# Nanobody mutations against a Lachnospiraceae nitroreductase TM1586 domain-containing protein

Target, the nitroreductase TM1586 domain-containing protein: MVFSKKIYLSPDIKKDYRKYMRSLKMNKSGFLLYLVVFLEGENSLSLVHNSIFLNNYRKSDALIVGLALGKKAGINLIGNIVEDTYKKRNDFEYYSFFKSEEA

Starting nanobody (both chains are numbered sequentially): QVQLQESGGGLVQAGGSLRLSCAASGRTDGIINMGWFRQAPGKEREFVATILWGGGFTYYTDSVKGRFTISRDNAKNTVYLQMNSLKPDDTAVYYCAANRNVPSGILFRRGYGYWGQGTQVTVSS

Modelled complex:
Amino acid sequence: MVFSKKIYLSPDIKKDYRKYMRSLKMNKSGFLLYLVVFLEGENSLSLVHNSIFLNNYRKSDALIVGLALGKKAGINLIGNIVEDTYKKRNDFEYYSFFKSEEA
Amino acid sequence: QVQLQESGGGLVQAGGSLRLSCAASGRTDGIINMGWFRQAPGKEREFVATILWGGGFTYYTDSVKGRFTISRDNAKNTVYLQMNSLKPDDTAVYYCAANRNVPSGILFRRGYGYWGQGTQVTVSS
Repeated sequence: MVFSKKIYLSPDIKKDYRKYMRSLKMNKSGFLLYLVVFLEGENSLSLVHNSIFLNNYRKSDALIVGLALGKKAGINLIGNIVEDTYKKRNDFEYYSFFKSEEA
Repeated sequence: QVQLQESGGGLVQAGGSLRLSCAASGRTDGIINMGWFRQAPGKEREFVATILWGGGFTYYTDSVKGRFTISRDNAKNTVYLQMNSLKPDDTAVYYCAANRNVPSGILFRRGYGYWGQGTQVTVSS
């Protein structure tokens, strides 16, 4: 389970960031916790409920780039990521955006 | 499963305007973005515009910038394409497309999982 240095957080997550990070590292699921994940080598973003992530992606090389409470908040984070990637890079290369030293 | 229904196509004189609509139904709660593609006779389907459901970011192909505006109505799960200053080269079948909770490669080229049937736009000189 790998977390981006440049992780995006919904407002409610920001308030208790360490709590949610600890919960995920201890493989604890939450009812409303969604992850924005990036599969290395496939320039794509996925919104995944934490229970699905822990069951299907826990041991993968997936990069966690976002945490949100609720699906709508997660979709908003994806929108922000796309916009920021374009503003910074003038392209849609999300992997490069998150792996840059400026993250 | 997402179903997309386009409307608003037709015949218009050069310099005129049309407004396309695309309504999404079914499992719409996870739509990431929606957009428009077009296909002229004998050509490949090409990207026109997209709008993100989160944050409202929009992106346009160069040939339509300043003339076309994409917008959305979240309450209706509907996307609109306002096409102004139309040219004969804009003649094509316009297709609505959507992404829903699945990985997409490059957001604006491939990975759209859902498509409408298309609506014809014809611009006469």

All structures and binding outcomes here are predictions from modeled complexes, not measurements.

## Step 1: L to E at position 52

The complex with E at binder position 52 is likely far looser than with the starting design. In CDR2, L52 rests on the target's helical G79 and V82, whereas the variant has no reliable pose. A carboxylate probably pays heavily for burial against this nonpolar patch.

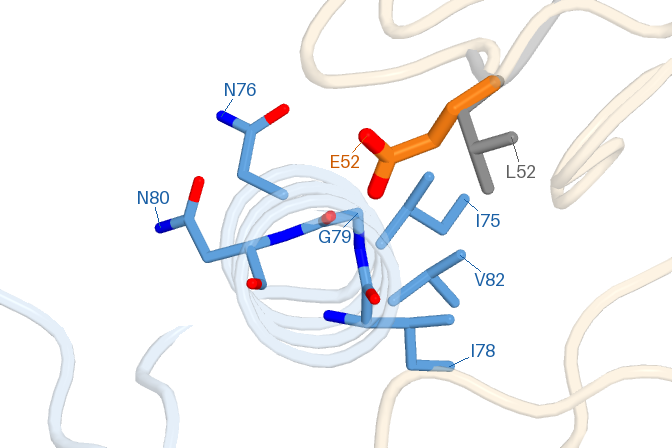
L to E at position 52, overlaid on the earlier pose near target G79 and V82, with the old side chain gray, the new one orange and target residues blue. In every panel, a dashed line is a polar contact in that particular model; the text counts only contacts that most of the models share.

## Step 2: D to W at position 29, F to L at 57, S to G at 104

The model says these mutations greatly weaken the interface. Beforehand, D29 in CDR1 forms a salt bridge with target K71, F57 in CDR2 covers target V82, E83, Y86 and F92, and S104 in CDR3 grazes target N43 and S44. The variant cannot be placed confidently, and no single mutation can be blamed.

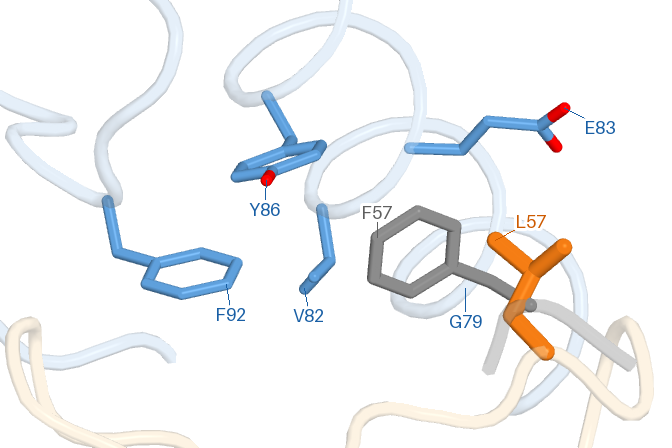
F to L at position 57, near target V82, E83, Y86 and F92.

## Step 3: Y to W at position 59

This variant is predicted to bind less tightly than the starting design. Y59 in CDR2 lies against both Y86 and F92 of the target, while W59 keeps only Y86. The larger indole apparently fits this aromatic pair less well.

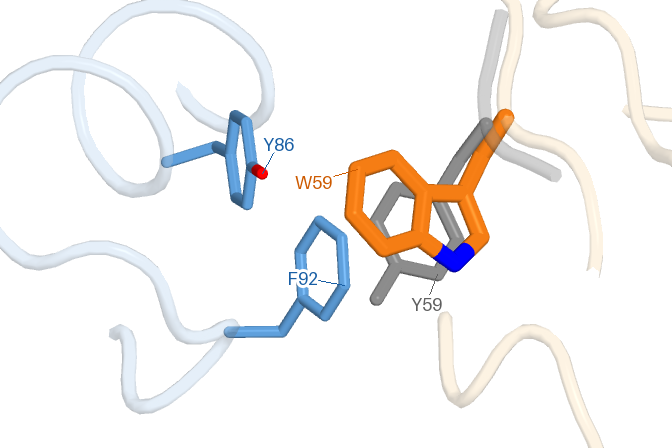
Y to W at position 59, beside target Y86 and F92.

## Step 4: G to F at position 54

The complex bearing F54 is likely looser than the starting one. G54 in CDR2 skims target I75, N76 and G79. The new ring contacts I75, but the pose shifts, suggesting too little room for a large side chain.

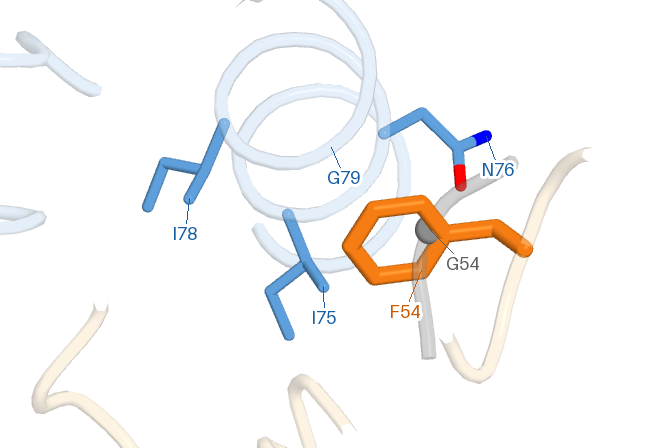
G to F at position 54, near target I75, N76 and G79.

## Step 5: F to N at position 108

The model leaves the interface about as strong with N108. This CDR3 position loses its contact with target F92, and binder F57 loses target Y86. Possibly in compensation, binder L52 and V102 gain target I78, and binder N101 gains target S44. The starting design stays.

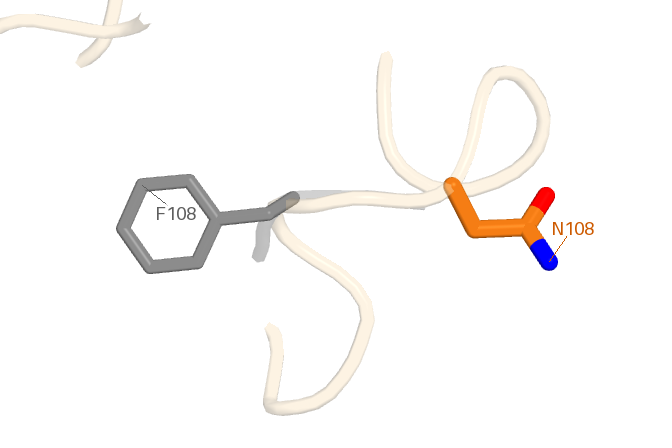
F to N at position 108, with the old binder overlaid on the new pose and no target residue close enough to draw.

## Step 6: I to Y at position 31, L to G at 52, F to T at 57

This variant is expected to bind far less tightly than the starting design, and has no dependable pose. I31 in CDR1 only brushes target I75, but L52 and F57 both cover target V82. Shrinking both plausibly strips away hydrophobic packing, though the three effects cannot be separated.

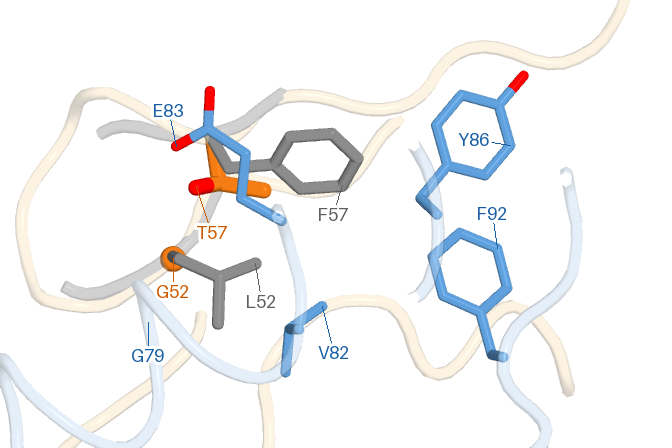
F to T at position 57 and L to G at 52, overlaid on the earlier pose near target G79, V82, Y86 and F92.

## Step 7: L to I at position 107

The complex with I107 is likely looser than the starting one. L107 in CDR3 sits against target V82, while isoleucine makes no consistent contact. Branching closer to the backbone may cost the reach this position needs.

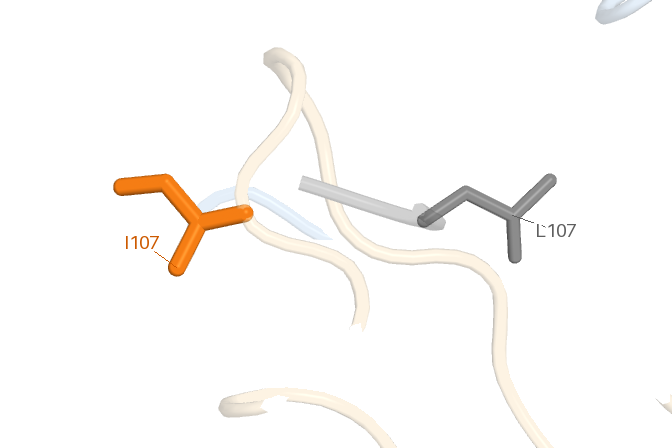
L to I at position 107, with the old binder overlaid on the new pose and no target residue within drawing range.

## Step 8: F to L at position 57, S to A at 104, G to P at 111

The model says this combination weakens the interface sharply, leaving no credible pose. It removes the broadly contacting F57 ring and the S104 hydroxyl, and stiffens CDR3 at G111, which has no stable target contact. As in step 2, positions 57 and 104 change together, so either could be responsible.

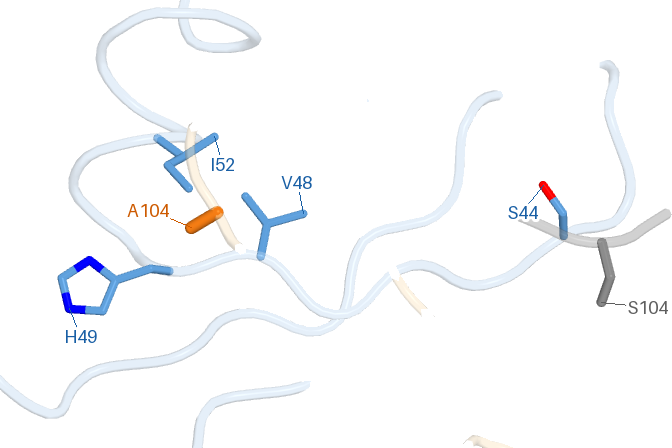
S to A at position 104, overlaid on the earlier pose near the target's S44, V48, H49 and I52.

## Step 9: V to Y at position 102

The Y102 variant is predicted to bind much less tightly than the starting design. V102 in CDR3 lightly touches the target strand at L45 and S46, and with tyrosine no pose is convincing. The ring may be too bulky there.

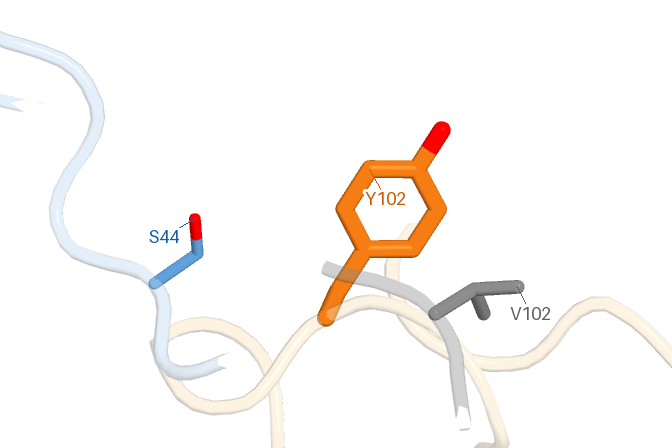
V to Y at position 102, overlaid on the earlier pose near target S44.

## Step 10: L to I at position 52

The complex with I52 is likely tighter than the starting one, making this the best design so far. Isoleucine touches target G79 and V82 more lightly than leucine does, but binder V102 now meets target I78, and binder P103 gains a backbone hydrogen bond to target Y94. The benefit may be indirect: position 52 stays hydrophobic while its new shape lets CDR3 settle.

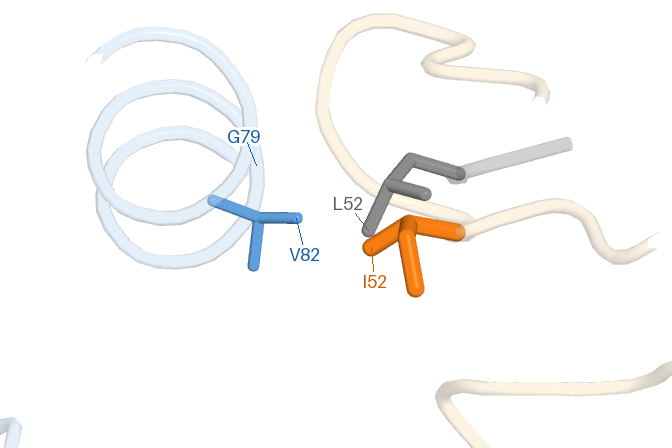
L to I at position 52, beside target G79 and V82.

## Step 11: N to K at position 101

The model says K101 leaves interface strength about unchanged. In CDR3, asparagine's packing against target S44 gives way to a salt bridge with target E42. The cost of desolvating the charges may offset their attraction. The mutation is not kept here.

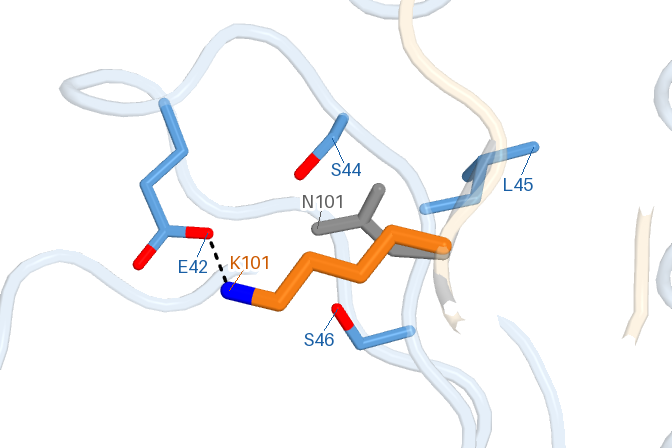
N to K at position 101, near target E42 and S44.

## Step 12: P to S at position 103

The S103 variant is predicted to bind more tightly than the best design so far, and replaces it. Both residues make a backbone hydrogen bond to target Y94, so that contact does not explain the gain. Removing proline's constraint may help CDR3 fit.

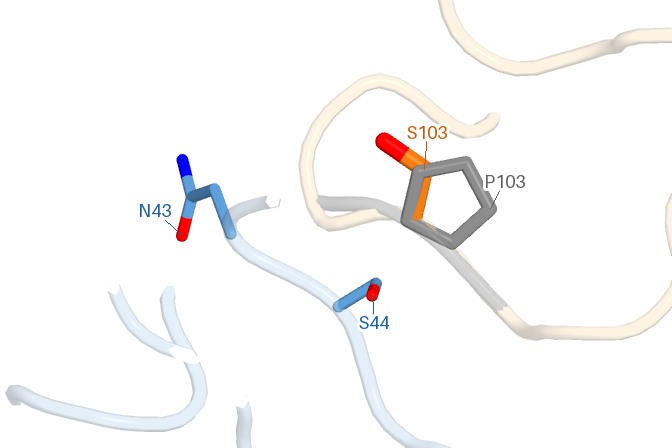
P to S at position 103, near target N43 and S44.

## Step 13: W to L at position 53, N to K at 101, G to S at 105

The complex bearing these mutations is likely tighter than with the best design so far, and all three carry forward. Binder position 53 still only grazes target I75, and 105 still has no stable contact. K101 trades asparagine's hydrogen bonds to target E42 and S44, and its S46 contact, for a salt bridge and packing with E42, while staying against S44. Lysine alone looks neutral in step 11, so the credit stays with the combination.

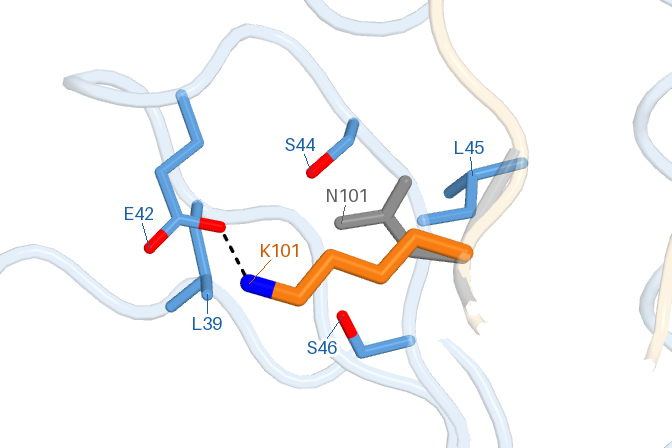
N to K at position 101, near target E42, S44 and S46.

## Step 14: L to G at position 53, G to K at 54, I to R at 106

The model says these mutations severely weaken the interface, and finds no trustworthy pose. Binder L53 and G54 lie lightly on the target helix around I75, and I106 in CDR3 rests on target F92. Crowding at 54 or lost hydrophobic contact at 106 could contribute, but neither is isolated.

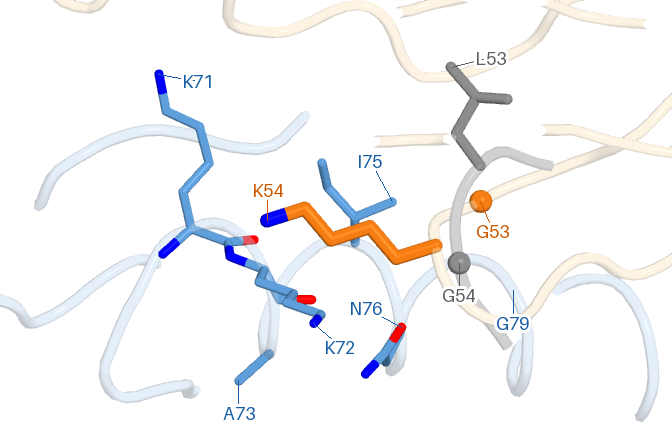
G to K at position 54 and L to G at 53, overlaid on the earlier pose near target I75, N76 and G79.

## Step 15: I to L at position 32

The L32 variant is expected to bind about as tightly as the best design so far. This CDR1 residue keeps target I75 and swaps target I78 for L47, apparently an even hydrophobic trade. I32 stays.

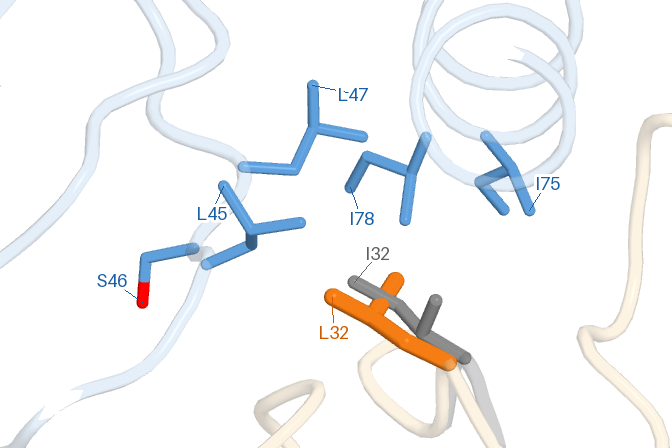
I to L at position 32, among target L47, I75 and I78.

## Step 16: S to M at position 104

The complex with M104 is likely far looser than with the best design so far. S104 now hydrogen-bonds to target N43 and to the backbones of N43 and F92. Methionine keeps the backbone-to-backbone bond with N43 and lies against N43 and E93, but loses the other bonds, probably the main cost. Binder I32 and V102 also lose target I75 and I78, respectively.

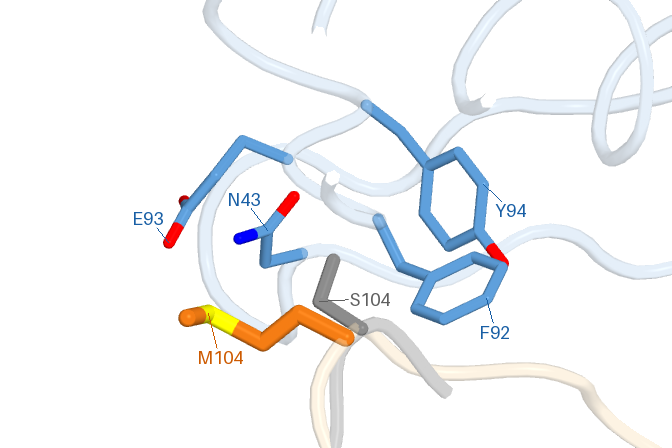
S to M at position 104, beside target N43, F92 and E93.

## Step 17: I to R at position 32, V to F at 102, L to Y at 107

The model says this set weakens the interface greatly. R32 only brushes target I75, where isoleucine packs against I75 and I78. F102 retains its backbone bond to target L45 and its I78 contact, and Y107, like L107 by now, rests on target F92. Binder D29, I52 and K101 each lose a contact. Charge at 32 and bulk at 102 are plausible but unseparated causes.

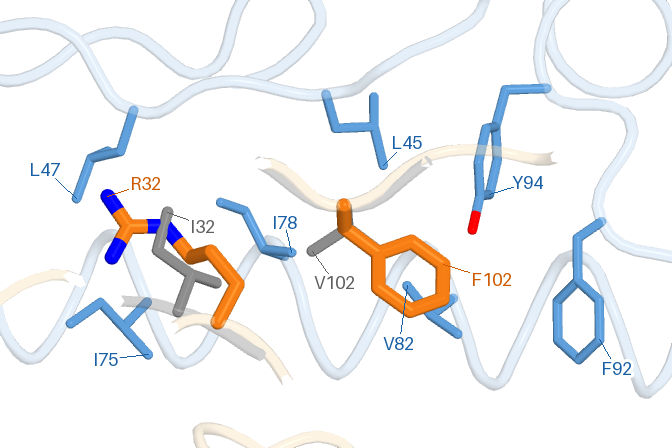
V to F at position 102 and I to R at 32, near target L45, I75 and I78.

## Step 18: G to F at position 55

The F55 variant is predicted to bind about as tightly as the best design so far. This CDR2 position keeps its backbone hydrogen bond to target N76 and adds packing on N76 and G79, while binder Y59 gains a hydrogen bond to target Y86. Why these bring no clear benefit is not evident. G55 stays.

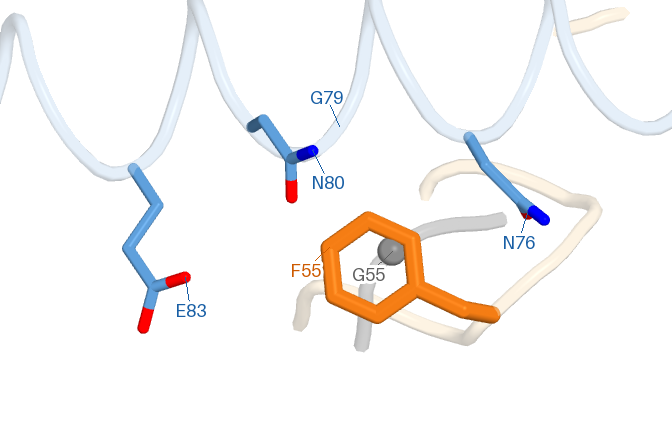
G to F at position 55, beside target N76 and G79.

## Step 19: S to I at position 104

The complex with I104 is likely much looser than with the best design so far. Like methionine, isoleucine keeps the backbone bond to target N43 and contacts N43 and E93, without serine's other hydrogen bonds. Binder K101 and V102 gain contacts, while D29, I32 and G55 lose some. Nonpolar packing again seems a poor substitute for the hydroxyl.

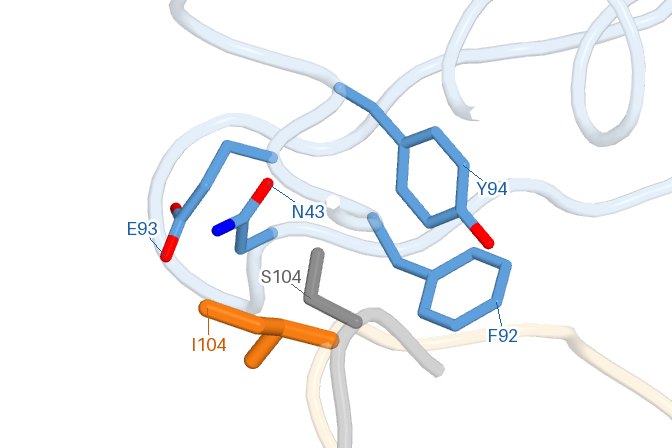
S to I at position 104, beside target N43, F92 and E93.

## The resulting design

The best design overall comes from step 13 and carries I52, L53, K101, S103 and S105. It is predicted to bind far more tightly than the start, with a confidently modeled interface.

Its sequence: QVQLQESGGGLVQAGGSLRLSCAASGRTDGIINMGWFRQAPGKEREFVATIILGGGFTYYTDSVKGRFTISRDNAKNTVYLQMNSLKPDDTAVYYCAANRKVSSSILFRRGYGYWGQGTQVTVSS

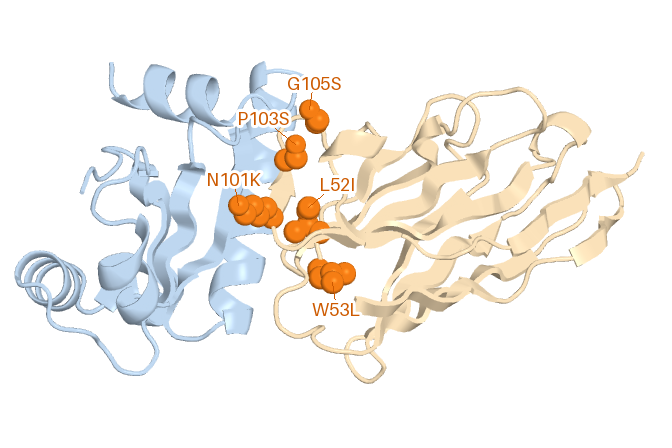
The whole final complex, with the target pale blue, the binder pale orange and side chains that differ from the start as orange spheres.

## What this target wants from a binder

The predictions favor hydrophobic cover along the target helix from I75 to Y86 and on nearby F92. Binder position 32 takes isoleucine or leucine, and 52 does best with isoleucine. F57 and Y59 supply aromatic packing, although F57 is never changed alone. I106 and L107 also rest on target F92.

Along the target strand, the models favor compact CDR3 residues that make hydrogen bonds: V102 pairs with the backbone of target L45, S103 bonds to Y94, and S104 ties together N43 and F92. Binder D29 and K101 form salt bridges with target K71 and E42, though neither bridge is shown to help by itself.

The predictions argue against glutamate at binder position 52, bulk at 54, tryptophan at 59, aromatic rings at 102, hydrophobic replacements for S104 and isoleucine at 107. Positions 55 and 108 appear more tolerant, but the mutations tried there bring no predicted gain.